The target is the bacterial small ribosomal subunit protein bS16.

Target sequence: MAVKIRLARHGAKGKPFYRIVVADARSPRDGKFIDRVGTYDPRKEPSEIKVDAEKAREWLRKGAQPTDQVRNLLRISGVLEEQKG

Starting nanobody binder, numbered sequentially along the chain: EVQLVESGGGLVQPGGSLRLSCAASGRPLSDYSMAWFRQAPGQEREFVAGIRSRDGRTLYADSVRGRFTNSRDNSKNTLYLQMNSLRAEDTAVYYCAAISPRRDSSGTVTTINFYWGQGTLVTVSS

Structure prediction before any mutation:
Amino acid sequence: MAVKIRLARHGAKGKPFYRIVVADARSPRDGKFIDRVGTYDPRKEPSEIKVDAEKAREWLRKGAQPTDQVRNLLRISGVLEEQKG
Amino acid sequence: EVQLVESGGGLVQPGGSLRLSCAASGRPLSDYSMAWFRQAPGQEREFVAGIRSRDGRTLYADSVRGRFTNSRDNSKNTLYLQMNSLRAEDTAVYYCAAISPRRDSSGTVTTINFYWGQGTLVTVSS
């Protein structure tokens, strides 16, 4: 069973707010999720991601697959540092 | 605070090329991981390309890998995005971002701040 780490849109139209969630790959993007590992508030100045890095790493260790967008956000931020040389 | 100004956007035919620039001021660009994001009308802002400050590693979204090259020139305090083989779906406002992680006492990242430029429009159309 594939488990994804992905952004889930929350908030009103034109007022975006996101959760970084762990969900079954078959679940709708903005539907049920298993766990929350962070939030993304693009409306703050500066914009802000809050992340529970330990929880995120634990889910990754258990085989959760981040979406391309989440993977790149975690890698650019230093939360996900592992890379083959 | 760092300020970012993008330039280089314009109208280009499919298959064409553009180079975007992001001039940073207020702080050295080398203090940040730097990235490009883009936003098409009615779509969410999405990651395009990045350069990590720690090790200089470049990162690309799958949709642009092999076509776009992200680079920086620290002496000019400027980030560049070379876009080749442009397609209609690359049409978007492109934003430069400076990325600043905040760490707790153990060195663990807990908060990540993004400083954005105003954006530069790229239109790929015949």

All structures and changes in binding here are computed, and none has been measured.

Binder Y115, in CDR3, rests against target P46. Does Y115→E push the predicted affinity up or down?

Prediction: Down, so the starting design remains the template. E115 only grazes target P46, and binder N113 loses its hold on that proline too. An aromatic ring probably suits the proline's nonpolar surface better than a carboxylate does.

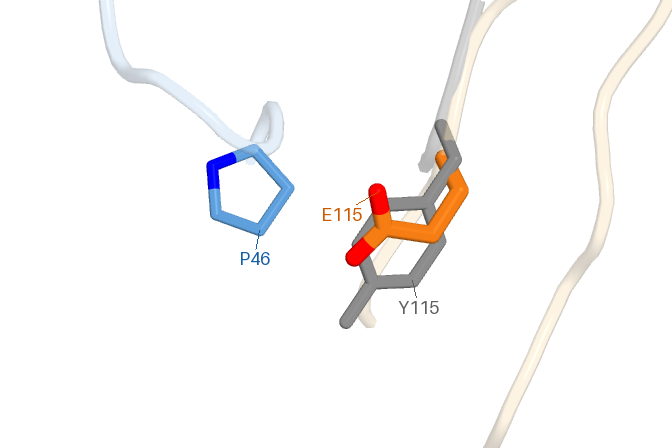
Y115→E beside target P46, with the old side chain gray, the new one orange and the target blue. Each close-up shows one of several predicted models, with close polar atoms joined by dashes; the text counts only contacts that most of the models share.

Binder I112, in CDR3, pairs backbones with target I49 and packs against target I49 and S77. Does I112→S disrupt association?

Prediction: No, association is about the same, and the template stands. Serine keeps the backbone pairing and hydrogen-bonds to the backbone of target S77, which may offset the lost packing on I49.

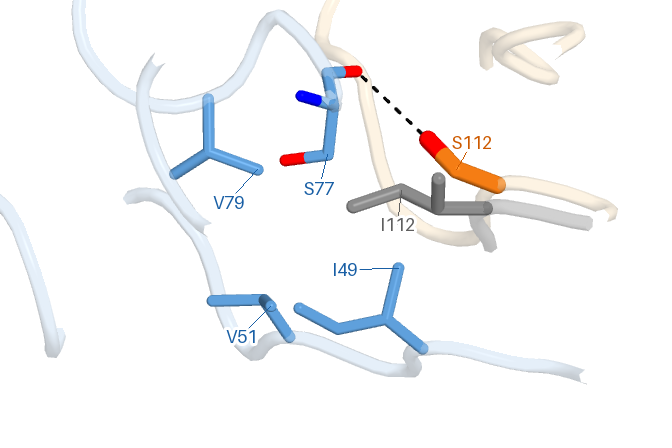
I112→S with target I49, V51, S77 and V79.

Binder R57, in CDR2, grazes target K84. Binder F114, in CDR3, pairs backbones with target S47 and lies against target I49 and L73. Could R57→L/F114→M boost binding?

Prediction: Yes, it likely does, and this design becomes the template. L57 just brushes target R75, while M114 keeps the S47 and I49 contacts but leaves L73. Removing a positive charge near basic target residues may help, as may methionine's flexibility, but the effects cannot be separated.

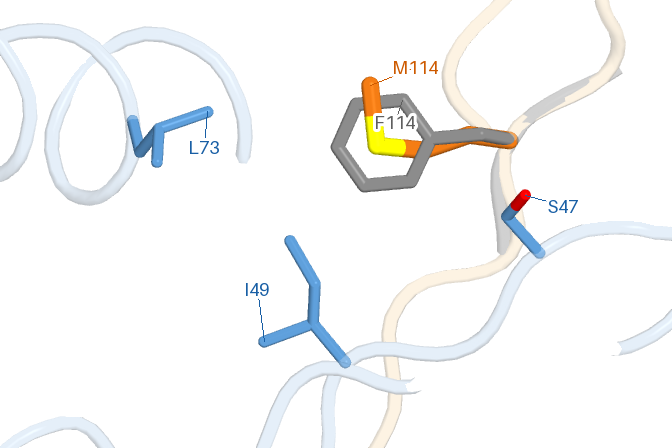
F114→M with target S47, I49 and L73.

In the binder's CDR2, G50 hardly reaches target I76, and L59 lies on target R75 and I76. Which way does G50→F/L59→Q move the predicted affinity?

Prediction: Sharply down, and the template is unchanged. The binder shifts: F50 finds no stable partner, Q59 meets target E82, and binder S33 and F37 come away from target I76 and L73. A large ring may not fit where glycine sat, though glutamine could share the blame.

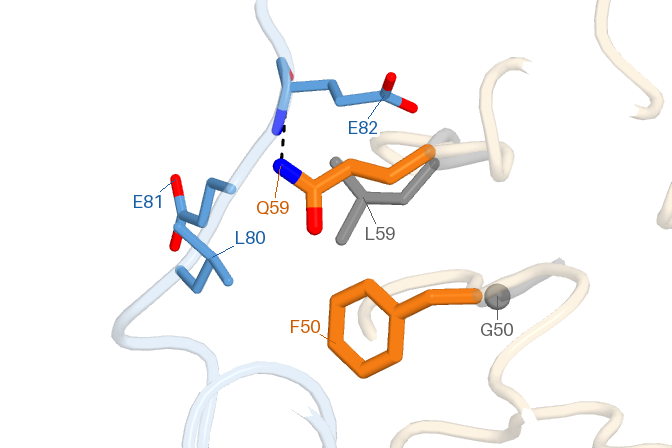
G50→F/L59→Q with target L80, E81 and E82, the old binder overlaid on the new pose.

In the binder's CDR3, R103 forms a salt bridge with target E81, and T110 pairs backbones with target V51. Does R103→K/T110→Q disrupt association?

Prediction: No, association barely changes, and the template stays. K103 loses the bridge, while Q110 keeps the pairing and touches target A53. Binder T108 also pairs with the A53 backbone, so gains may balance losses.

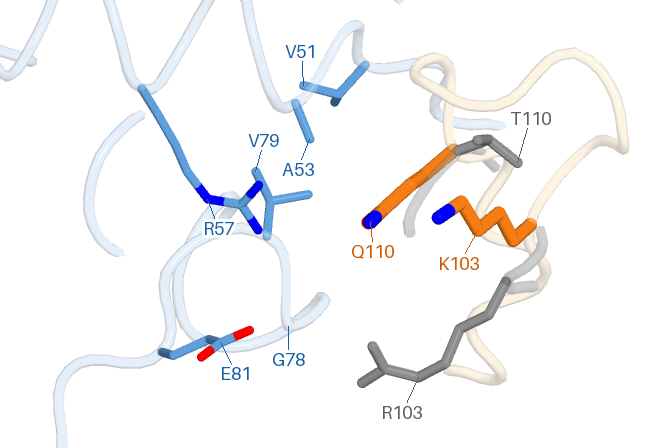
R103→K/T110→Q with target V51, A53, R57, G78, V79 and E81.

In CDR2, binder I51 skims target I76 and binder R54 bridges to target E81, while binder T110 pairs with target V51. Could I51→T/R54→K/T110→R boost binding?

Prediction: No, binding likely stays level, and the template is kept. T51 remains marginal, K54 preserves the salt bridge, and R110 adds one to target E54. That new charge pair may be worth little because water competes for surface charges.

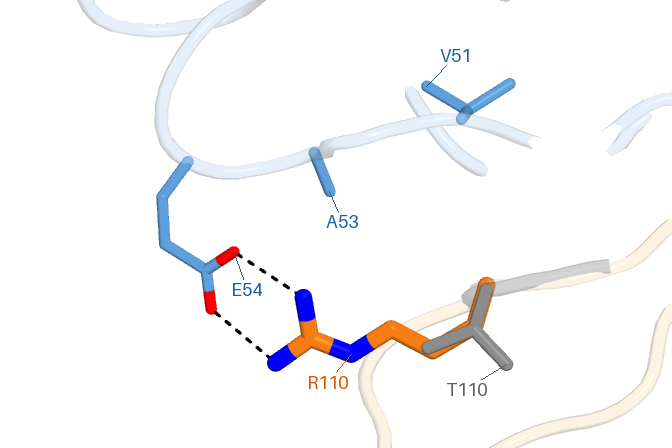
T110→R with target V51, A53 and E54.

Binder L57 brushes target R75, and binder V109, in CDR3, sits against target V79. Does L57→F/V109→A raise or lower the predicted affinity?

Prediction: It lowers it, so neither mutation is kept. F57 has no lasting contact, A109 only skims target V51 and D52, and binder R103 loses its bridge to target E81. Alanine may be too short to hold this stretch against V79, although F57 may also contribute.

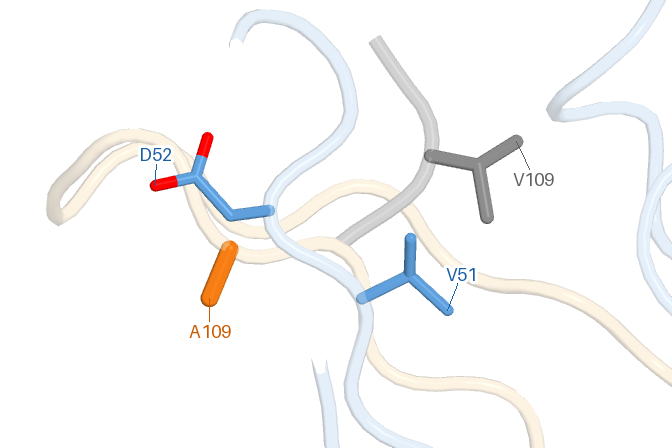
V109→A with target V51 and D52, the old binder overlaid on the new pose.

In the binder's CDR3, N113 touches target P46, and M114 contacts target S47 and I49. Does N113→S/M114→F disrupt association?

Prediction: Yes, association weakens, and the template stands. S113 still touches P46, and the restored F114 regains target L73, while binder S33 loses a hydrogen bond to the target I76 backbone. The result fits a preference for methionine at 114 without proving it.

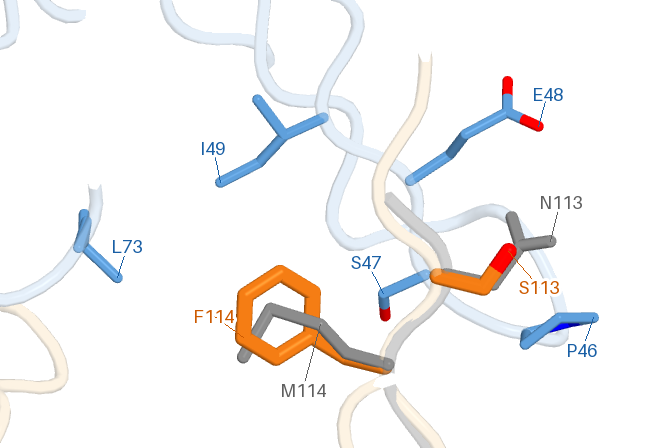
N113→S/M114→F with target P46, S47, E48, I49 and L73.

Binder L59 lies on the target helix at R75 and I76. Could L59→F boost binding?

Prediction: No, binding likely holds steady, and leucine stays. Phenylalanine covers the same residues, so its extra bulk apparently adds little.

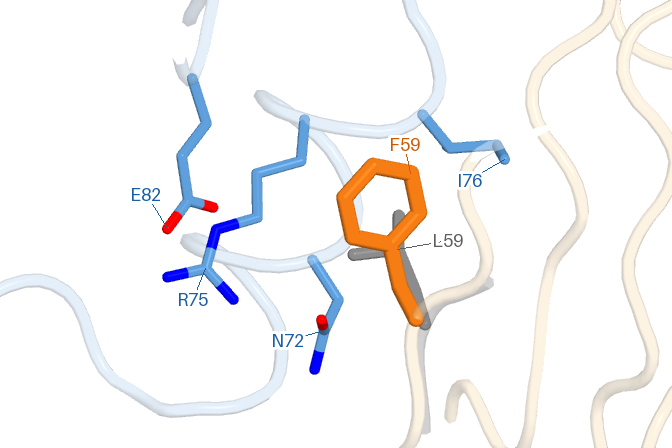
L59→F with target N72, R75, I76 and E82.

Would L59→G, which removes the binder side chain lying on target R75 and I76, send the predicted affinity up or down?

Prediction: Neither direction, it seems, and the template is unchanged. G59 scarcely touches target N72 and I76, but binder R52 gains a salt bridge to target E81 and binder Y60 a backbone hydrogen bond to target N72. These may compensate, and position 59 looks tolerant.

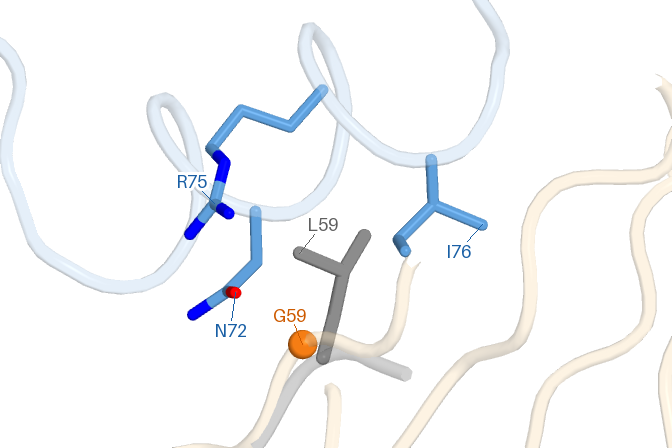
L59→G with target N72, R75 and I76.

Binder T108, in CDR3, makes only glancing contact with target A53. Does T108→N disrupt association?

Prediction: No, association is promoted, and this design is the new template. N108 hydrogen-bonds to target E54 and R57 and packs against E54. An amide can both donate and accept hydrogen bonds, which probably suits these oppositely charged helix residues.

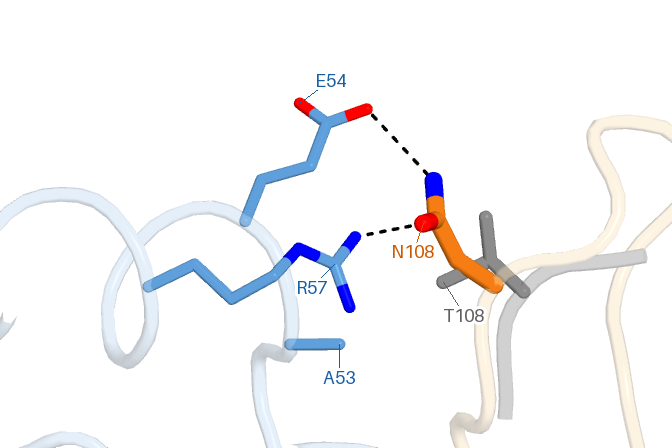
T108→N with target A53, E54 and R57.

Binder S33, in CDR1, sits against target I76. Could S33→T boost binding?

Prediction: No, it likely reduces binding, and serine stays. T33 still touches I76, but binder I99 no longer does. The contacts offer no firm explanation for the decline.

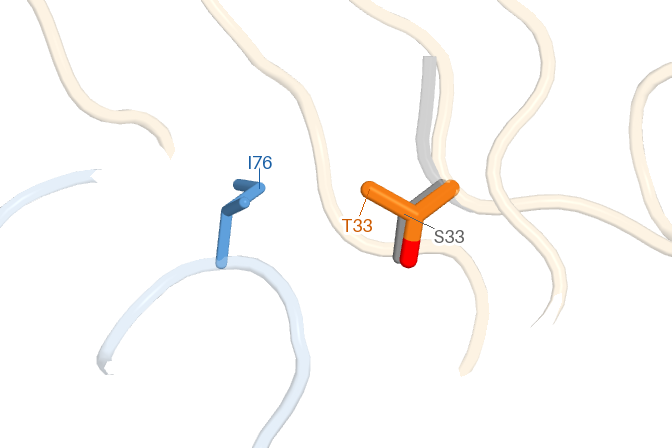
S33→T with target I76.

Binder S33 touches target I76, binder N108 bonds to target E54 and R57, and binder M114 pairs backbones with target S47. Does S33→P/N108→R/M114→F push the predicted affinity up or down?

Prediction: Far down, so the template remains. P33 still meets I76, and F114 packs against target S47, I49 and L73. R108 loses asparagine's hydrogen bonds and brings a positive charge near target R57. That is a plausible cost, but proline's rigidity or the return of phenylalanine could also matter.

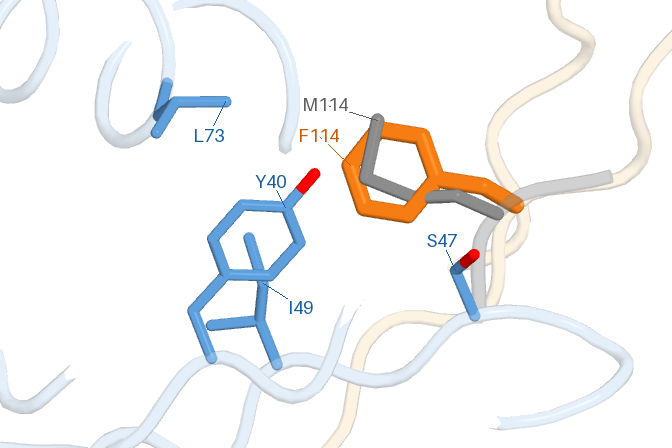
M114→F with target Y40, S47, I49 and L73.

Binder I112 pairs with the target I49 backbone and rests its side chain on target I49 and S77. Does I112→G disrupt association?

Prediction: Yes, severely, and isoleucine stays. The backbone pairing survives, but the packing disappears, and binder V109 and T111 lose target V79 and E48. Serine was tolerated here, so the position seems to need a side chain that engages the target. Glycine may also loosen the strand.

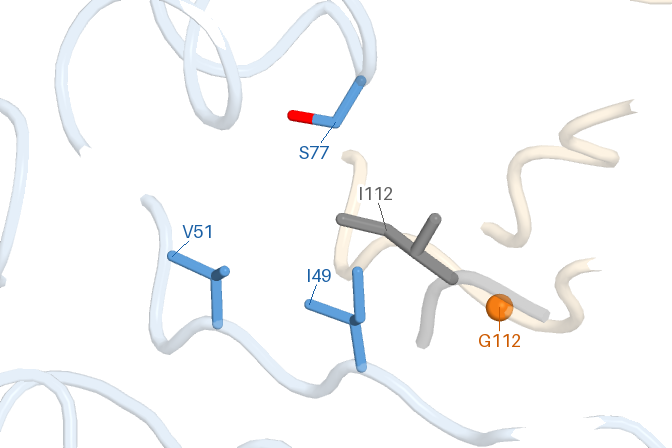
I112→G with target I49, V51 and S77.

Binder S33 touches target I76, binder T110 pairs with target V51, and binder N113 touches target P46. Could S33→V/T110→S/N113→Y boost binding?

Prediction: Yes, it likely does, and the design becomes the template. V33 lies against I76, S110 keeps the pairing, and Y113 spans target P46 and E48. Binder R52 also gains a hydrogen bond to the I76 backbone. Tyrosine's broad ring and valine's nonpolar surface may both help, but neither is tested alone.

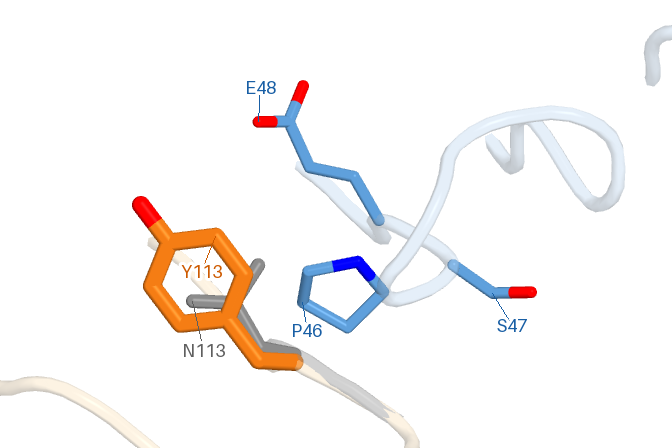
N113→Y with target P46, S47 and E48.

Binder L57 now packs against target I76, and binder Y113 covers target P46 and E48. Which way does L57→E/Y113→N move the predicted affinity?

Prediction: Down, and the template is kept. E57 finds no stable partner, N113 touches only P46, and binder R52 loses its bond to the I76 backbone. Both mutations give up nonpolar surface, so either could explain the loss.

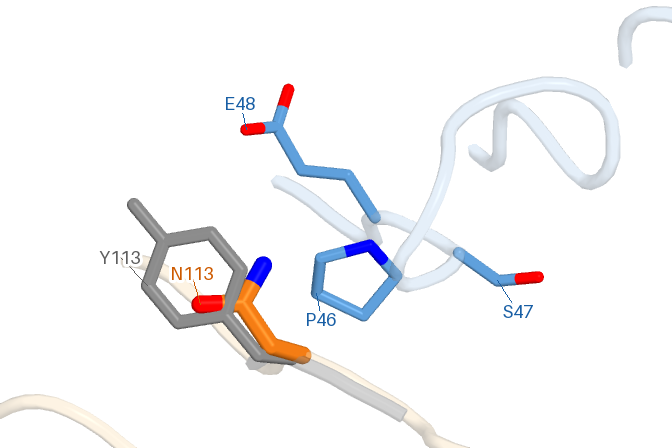
Y113→N with target P46, S47 and E48.

The best design carries S33→V/R57→L/T108→N/T110→S/N113→Y/F114→M. It is predicted to bind far better than the starting nanobody, with a confidently modelled interface.

Final sequence: EVQLVESGGGLVQPGGSLRLSCAASGRPLSDYVMAWFRQAPGQEREFVAGIRSRDGLTLYADSVRGRFTNSRDNSKNTLYLQMNSLRAEDTAVYYCAAISPRRDSSGNVSTIYMYWGQGTLVTVSS

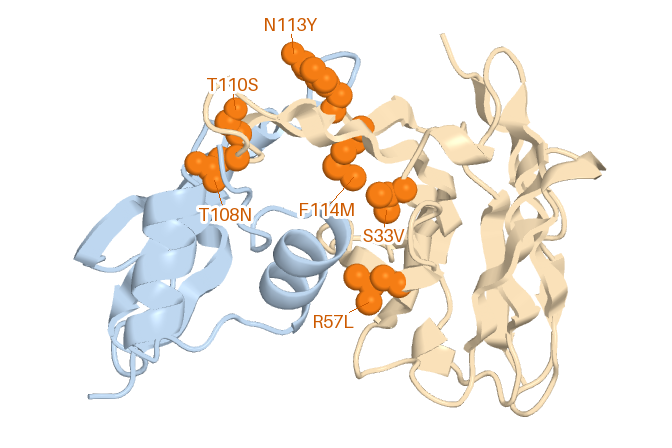
The final complex, with the target pale blue, the binder pale orange and the mutated side chains as orange spheres.

The predictions favor a CDR3 that runs along the target's strand, with binder positions 110, 112 and 114 pairing backbones with target V51, I49 and S47. Position 110 accepts varied side chains, while 112 needs one that engages the target, such as isoleucine or serine. Asparagine at 108, bonding to target E54 and R57, is the clearest single gain. Tyrosine at 115 suits target P46. Valine at 109, tyrosine at 113 and methionine at 114 are also favored, though only on evidence from combined mutations.

On the target's helix, the best design surrounds I76 with nonpolar binder residues V33, L57 and L59, of which L59 appears replaceable. Binder R52, R54 and R103 meet target E81, and framework E44 bridges to target R9, a contact no mutation tests directly.

The predictions argue against glycine at binder position 112, glutamate at 115 and threonine at 33. They also call for caution with phenylalanine at 50 or 114, proline at 33, arginine at 108, alanine at 109, and glutamate or phenylalanine at 57, each of which appears in a poorer combination.